The target is an RNA polymerase sigma subunit from Clostridiaceae, possibly one domain of it; sigma subunits guide the polymerase to promoters.

Target sequence: MEEMELIERCKNKDLLAFEKLFSIYENKIYNLSYYTLKNKEDARDVTQDVCLKIYKSIEKFQGNSKISTWIYRITYNTCIDYLKKKKAEISFEEASKFEIDNEYRVESIVEKNEIKNIIKKCILRLSNDHRTIIILRDINGLSYQEISEILGLEIGTVKSRINRAREALKNELTKTGIRRGC

The binder is a 65-residue miniprotein, and the run began from this sequence.

Starting binder: MDKELLEEIKSVNLAIENGSDEYYPEFMDLYFKVAEYLEKEGLEDEPDDPEYQVVNKLLSYIFSV

Predicted starting complex, target first:
Amino acid sequence: MEEMELIERCKNKDLLAFEKLFSIYENKIYNLSYYTLKNKEDARDVTQDVCLKIYKSIEKFQGNSKISTWIYRITYNTCIDYLKKKKAEISFEEASKFEIDNEYRVESIVEKNEIKNIIKKCILRLSNDHRTIIILRDINGLSYQEISEILGLEIGTVKSRINRAREALKNELTKTGIRRGC
Amino acid sequence: MDKELLEEIKSVNLAIENGSDEYYPEFMDLYFKVAEYLEKEGLEDEPDDPEYQVVNKLLSYIFSV
Repeated sequence: MEEMELIERCKNKDLLAFEKLFSIYENKIYNLSYYTLKNKEDARDVTQDVCLKIYKSIEKFQGNSKISTWIYRITYNTCIDYLKKKKAEISFEEASKFEIDNEYRVESIVEKNEIKNIIKKCILRLSNDHRTIIILRDINGLSYQEISEILGLEIGTVKSRINRAREALKNELTKTGIRRGC
Repeated sequence: MDKELLEEIKSVNLAIENGSDEYYPEFMDLYFKVAEYLEKEGLEDEPDDPEYQVVNKLLSYIFSV
């Protein structure tokens, strides 16, 4: 019910409908942003920016695709624009970036999350193309068709890249011993 | 889908829903079984398939930050 009714209420600027829509997608937007930008604060900023863009432009959504595809396209494009802007600013800081952001390994003080942190780091080590497609497919559950539309890739390329991305992730995880480390 | 694999995934999803934060090393072996299954079965065009949704719930949990 629904999704079409929810979208129509959003088009009429019903704030409760927007809250419902964002409750469905906010974590998925954040995860895509986090793995694309590799930064928690940037991902939070982009997530807010994406939510605002959806609010302002939902009237333009015409139903030619699923709402999820439209949302993830906005998210991915916003991340790419953010990286382009950040790249112009960051080349100056690149040499000093490791000292603060490496504190995540110390987060093992939260022992329940140790394996989750290892998996996260393995994903972050993937090439950008492999990481993006794993996020869209394996985290966000998008079809090959949806991924094709978002990334501008042929379906065959989507399939082969997913397969290679999963193999790359397997190789990274094997290096950590997590798979048989018990 | 292999019924044994699907029941394994459902069991893990239930444990997660009941508040287990345990990420066993076995989750990644499970992920690779699932990934191989998804490649073979062509579920890529059926995101609303109940079996795919069970699988995606697990994968989303494993990889979410």

In the starting model the binder's second and third helices and the loops beside them met the target, while its first helix made no listed contact. On helix 2, binder Met28 and Phe32 lay on a greasy strip that included target Ile119, Leu169 and Leu173. Binder Tyr31 sat between target Asp138 and Arg166, and binder Asp29 paired with target Arg179. On helix 3, binder Tyr52 reached target Arg137, while Ile62 and Phe63 covered target Ile119 and its neighbors. The structures are predictions, and every verdict on binding is also computed, inferred from how a structure model rated the interface; nothing was measured.

With Phe32Asn + Val65Tyr, binding was predicted to weaken, so the parent sequence stayed as it was. Phe32, on helix 2, had covered target Leu169, Lys170 and Leu173. Val65, at the chain end, had touched a group including target Tyr30, Tyr34 and Lys120. The new side chains could not be placed reliably, but polar asparagine probably suited the greasy patch under position 32 poorly. The pair leaves each share of the loss unknown.

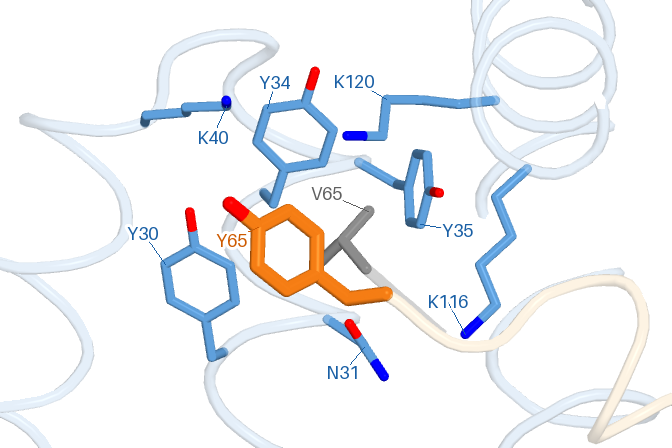
Close-up of Val65Tyr, with the old side chain in gray, the new one in orange and target residues in blue, including Tyr30, Asn31, Tyr34, Tyr35 and Lys120. The close-ups each come from a single predicted structure, whose polar contacts are dashed; only those that persist from model to model count as bonds in the text.

Basically, Tyr31Asn + Ala35Gln pushed predicted binding downward, and neither substitution was kept. Both positions are on helix 2. Tyr31 had hydrogen-bonded to target Asp138 and packed against it and target Arg166, which Ala35 also touched. The replacements had no dependable placement. One likely cost was the tyrosine ring, since asparagine is much smaller and not aromatic.

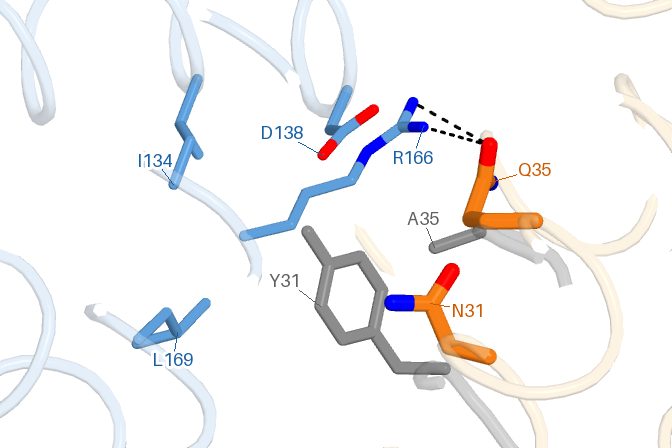
Close-up of Tyr31Asn and Ala35Gln near target Ile134, Asp138, Arg166 and Leu169.

So, the Tyr23Lys + Asp48Glu variant versus the parent sequence: the two were predicted to bind about the same, and the parent was retained. Tyr23, in the loop before helix 2, had rested on target Lys116; Lys23 held no lasting contact, perhaps because two positive charges repel. Asp48, in the loop before helix 3, had touched nothing, whereas Glu48 formed a salt bridge with target Lys66. That gain may have offset the loss.

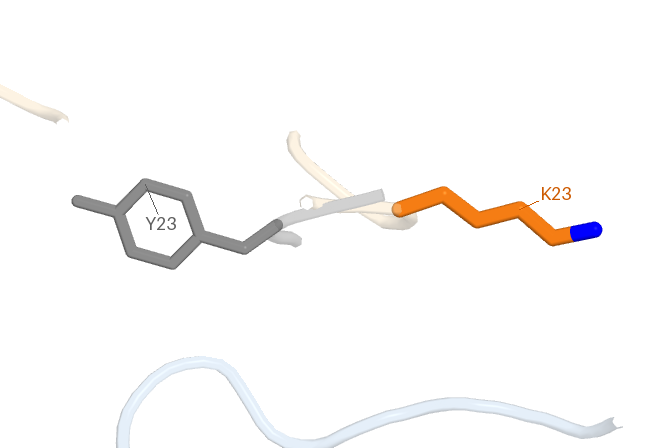
Close-up of Tyr23Lys, with the old binder laid onto the new pose and no target residue near enough to be drawn.

With Phe32Gln + Glu44Phe, binding was predicted to weaken greatly, and the parent sequence was unchanged. Phe32 had its greasy contacts with target Leu169 and Leu173, while Glu44, in the loop after helix 2, had packed on target Tyr144. Neither new side chain could be positioned with confidence. Glutamine, like asparagine before it, is polar and probably a poor match for those leucines, though the loss cannot be divided between the two sites.

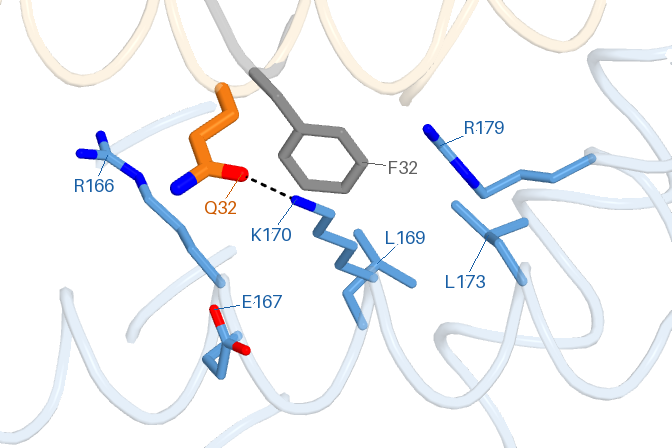
Close-up of Phe32Gln near target Arg166, Leu169, Lys170, Leu173 and Arg179.

Basically, Ala35Thr + Val65Gln pushed predicted binding upward, and this design became the parent sequence. Thr35 still packed on target Arg166. Gln65 gave up most of valine's contacts at the chain end, keeping only a light touch on target Lys116 and Lys120. Elsewhere, the binder's Glu44 backbone now hydrogen-bonded to target Arg137, and the Asn56 side chain to the backbone of target Ile139. Those distant gains may explain the improvement better than the contacts at the substituted sites do.

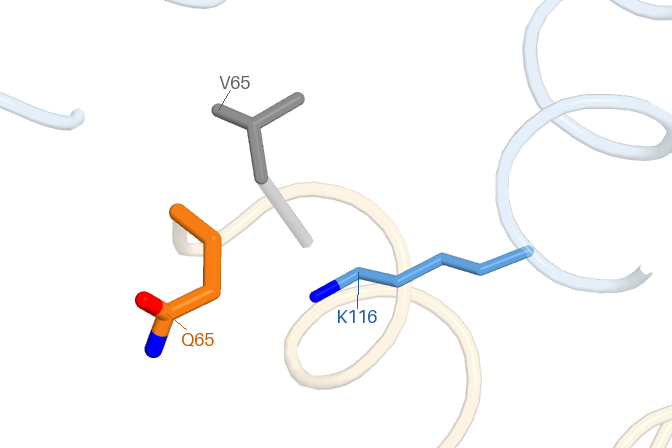
Close-up of Val65Gln, with the old binder laid onto the new pose, beside target Lys116.

So, the Pro47Leu + Phe63Leu variant versus the parent sequence: the variant was predicted to bind tighter, and it was carried forward. Pro47, in the loop before helix 3, had no steady partner in this parent, whereas Leu47 packed on target Arg137 and Ser143. At the end of helix 3, Leu63 kept all of phenylalanine's neighbors: target Tyr35, Lys120, Ile123 and Ile139. The added contact at position 47 is a plausible reason, but the two substitutions were not separated.

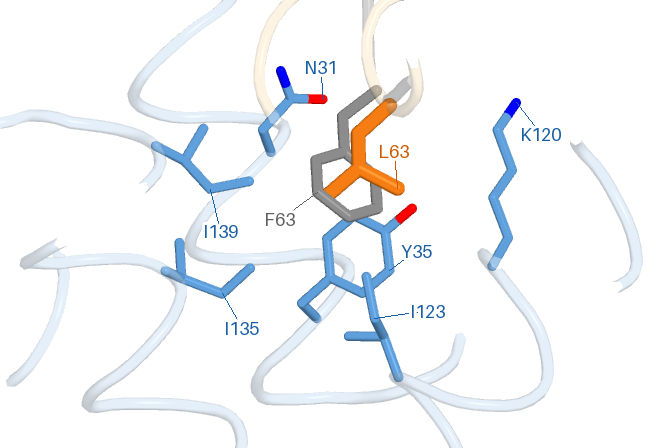
Close-up of Phe63Leu among target Tyr35, Lys120, Ile123 and Ile139.

With Glu44Met + Tyr52Glu, binding was predicted to weaken greatly, and the parent sequence stood. Glu44 had formed a salt bridge with target Lys159, which uncharged methionine cannot do. On helix 3, Tyr52 had packed on target Arg137 and hydrogen-bonded to its backbone. Glu52 gained salt bridges to target Arg137 and Arg166 but came close to target Asp138, whose like charge probably counted against it.

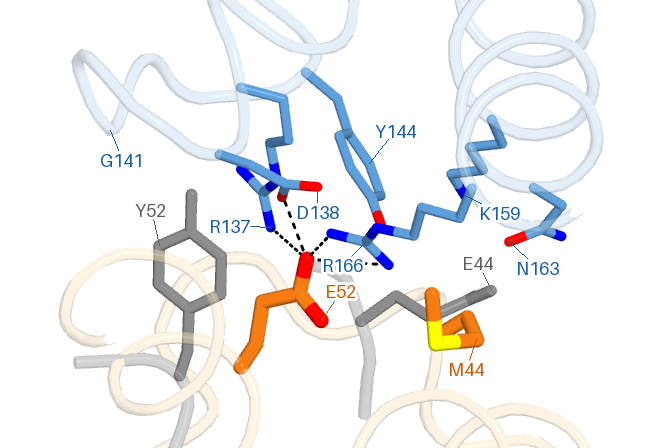
Close-up of Glu44Met and Tyr52Glu near target Arg137, Asp138, Tyr144, Lys159 and Arg166.

Basically, Thr35Ala + Glu39Arg pushed predicted binding downward, so neither was adopted. Ala35 still packed on target Arg166. Glu39, near the end of helix 2, had hydrogen-bonded to target Asn163, while Arg39 only grazed it. The binder's Glu36 also lost its salt bridge with target Lys170. A positive charge at position 39 probably sits badly near target Arg166, although Thr35Ala may have contributed.

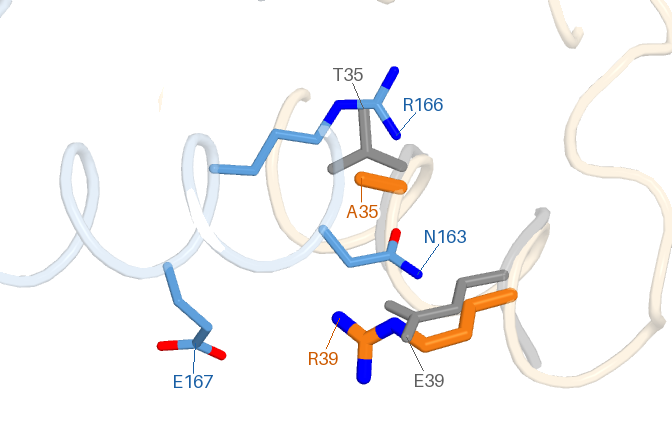
Close-up of Glu39Arg and Thr35Ala near target Asn163, Arg166 and Glu167.

So, the Asp29Tyr + Glu44Tyr variant versus the parent sequence: the variant was predicted to bind weaker, and it was dropped. Asp29, on helix 2, had paired with target Arg179; Tyr29 packed only on target Arg180. Tyr44 kept its packing on target Tyr144 and its backbone bond to target Arg137, but not the salt bridge with target Lys159. Losing two acidic partners for basic residues is the likely reason.

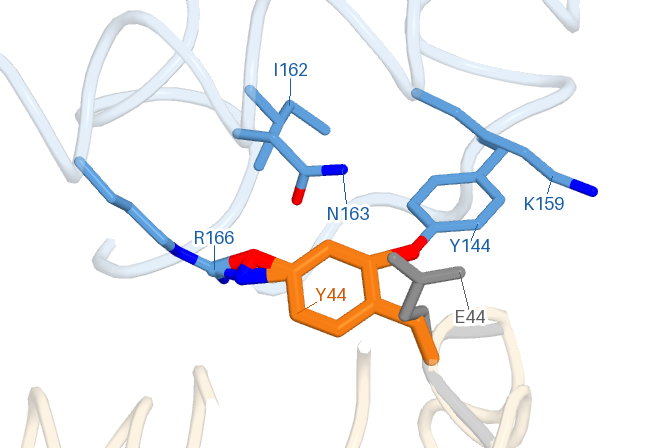
Close-up of Glu44Tyr near target Tyr144, Lys159, Asn163 and Arg166.

With Pro25Ala + Ser64Val, binding was predicted to improve, and the design became the new parent sequence. Pro25, at the start of helix 2, had packed on target Ile115, which Ala25 touched only lightly. Ser64, just past helix 3, had no steady contact, while Val64 packed on target Asn31. Some hydrogen bonds elsewhere disappeared, so the contacts account for this gain only in part.

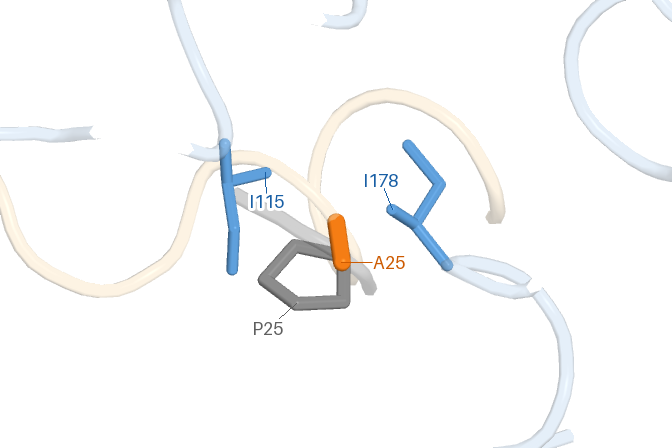
Close-up of Pro25Ala near target Ile115 and Ile178.

Basically, Glu44Asp + Leu59Met pushed predicted binding upward, and both were carried forward. Asp44 kept the salt bridge with target Lys159 and the backbone bond to target Arg137, and added a hydrogen bond to target Tyr144. On helix 3, Met59 packed on target Asp138 where leucine had packed on target Ile139. The shorter acid may simply fit this spot better, though Leu59Met was never tested apart.

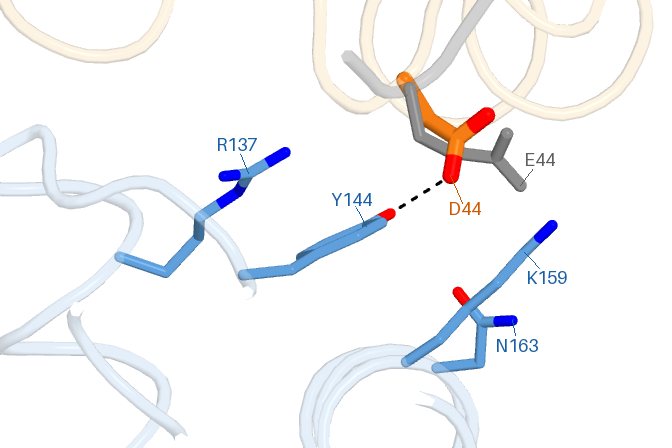
Close-up of Glu44Asp near target Arg137, Tyr144, Lys159 and Asn163.

So, the Ile16Val + Val55Ile variant versus the parent sequence: the variant was predicted to bind weaker, and the parent was kept. Ile16, on helix 1, touched no target residue before or after. Val55, on helix 3, packed on target Asp138, as did its replacement. Binder Tyr52 and Gln65 even gained packing, so the contacts leave the drop unexplained.

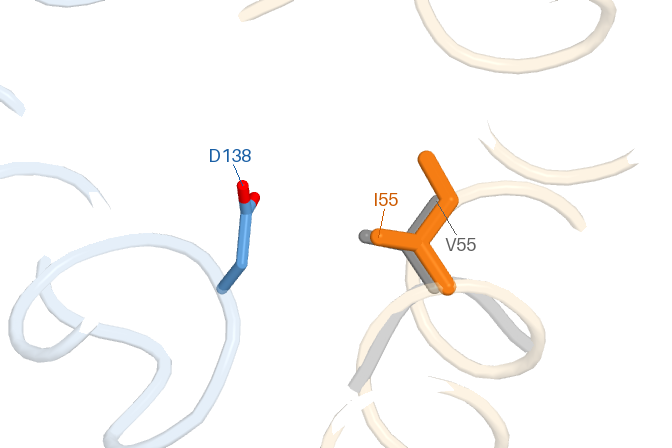
Close-up of Val55Ile beside target Asp138.

With Glu39Ile + Tyr61Phe, binding was predicted to weaken, and the parent sequence remained. Glu39 had hydrogen-bonded to target Asn163; Ile39, which has no polar group in its side chain to do so, only brushed target Asn163 and Arg166. Position 61, on helix 3, skimmed target Lys116 either way. The binder's Asp44 also lost its salt bridge with target Lys159.

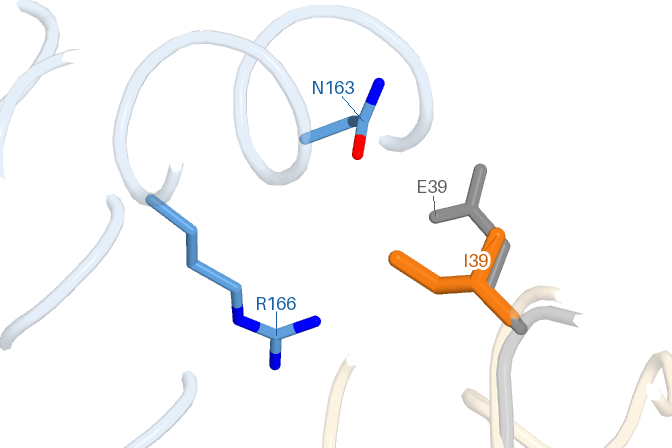
Close-up of Glu39Ile near target Asn163 and Arg166.

Basically, Val55Ile + Ser60Asn moved predicted binding almost nowhere, and the parent was retained. Ile55 again kept its packing on target Asp138. On helix 3, Ser60 had scarcely met target Ile139, while Asn60 packed on it and hydrogen-bonded to its backbone. The binder's Phe32 lost its packing on target Arg166, which may have cancelled that gain.

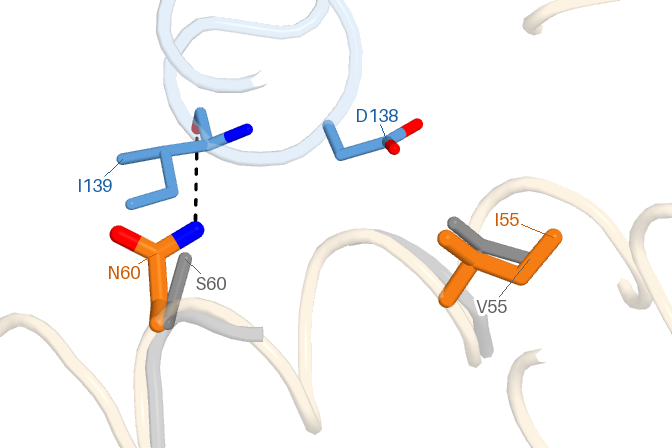
Close-up of Ser60Asn and Val55Ile near target Asp138 and Ile139.

So, the Leu14Glu + Tyr24Ala variant versus the parent sequence: the variant was predicted to bind weaker, and it was set aside. Leu14, on helix 1, had no target contact, nor did Glu14. Tyr24, at the start of helix 2, had packed on target Ile115 and Lys116, and Ala24 kept only the isoleucine. Alanine's small size probably cost contact area, even though binder Asp21 gained a salt bridge with target Lys116.

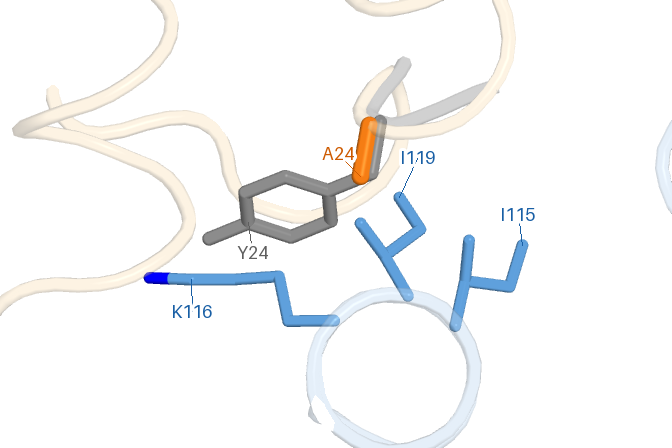
Close-up of Tyr24Ala near target Ile115, Lys116 and Ile119.

With Tyr31Leu + Asp45Gln, binding was predicted to weaken greatly, and the parent sequence held. Tyr31 had hydrogen-bonded to target Asp138 and Arg166; Leu31 made no steady contact. Asp45, in the loop after helix 2, had formed a salt bridge with target Arg137, and neutral Gln45 kept only packing on target Tyr144. Both changes removed polar or charged partners, a likely cause of the drop.

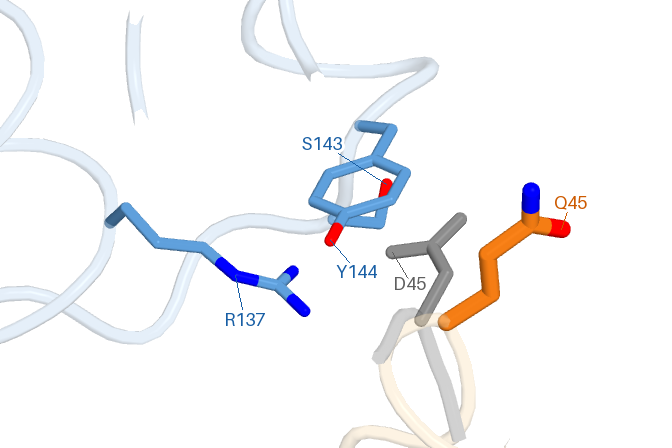
Close-up of Asp45Gln near target Arg137, Ser143 and Tyr144.

Basically, Met28Phe + Ile62Ala pushed predicted binding downward, and neither was kept. Phe28, on helix 2, still packed on target Ile119 and Leu173. On helix 3, Ile62 had packed on target Ile119, which Ala62 barely reached. The lost greasy bulk at position 62 is the more visible cost, but Met28Phe cannot be cleared.

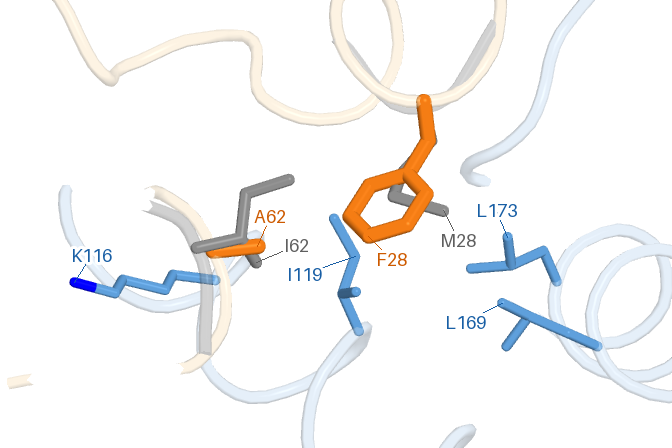
Close-up of Met28Phe and Ile62Ala near target Lys116, Ile119, Leu169 and Leu173.

The best design was therefore the one carrying Pro25Ala, Ala35Thr, Glu44Asp, Pro47Leu, Leu59Met, Phe63Leu, Ser64Val and Val65Gln. It was predicted to bind far more tightly than the starting sequence, with a confidently modelled interface.

Final binder: MDKELLEEIKSVNLAIENGSDEYYAEFMDLYFKVTEYLEKEGLDDELDDPEYQVVNKLMSYILVQ

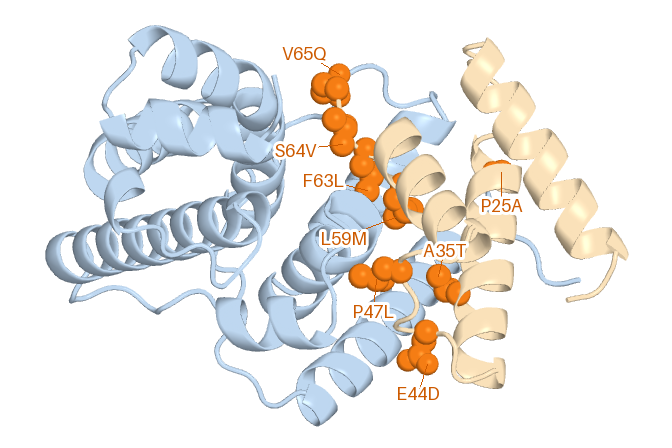
The whole final complex, with the target in pale blue, the binder in pale orange and the side chains that differ from the start as orange spheres.

Taken together, the predictions favor a binder that matches greasy patches with greasy side chains and the target's basic residues with acids. Position 32 favors phenylalanine over target Leu169 and Leu173; both polar replacements came in weakened designs. Positions 28 and 62 favor methionine and isoleucine beside target Ile119, on the evidence of one paired test. Leucine suited positions 47 and 63, again as a pair.

Position 31 favors tyrosine, which can both pack and hydrogen-bond between target Asp138 and Arg166; asparagine and leucine each appeared in losing pairs. Position 52 also favors tyrosine, and an acid there risks crowding target Asp138. Acids look best at position 29 for target Arg179, at 45 for target Arg137 and at 44 for target Lys159, where aspartate was in a winning pair and phenylalanine, methionine and tyrosine all in losing ones. Glutamate at position 39 is favored over arginine or isoleucine for meeting target Asn163.

What to avoid, then, is polar side chains on the leucine patch, lost acids opposite lysine or arginine, and small residues where bulk covers the target. Because every design changed two positions at once, these remain leanings rather than proofs, and the weaker result with Ile16Val + Val55Ile is a reminder that listed contacts do not explain everything.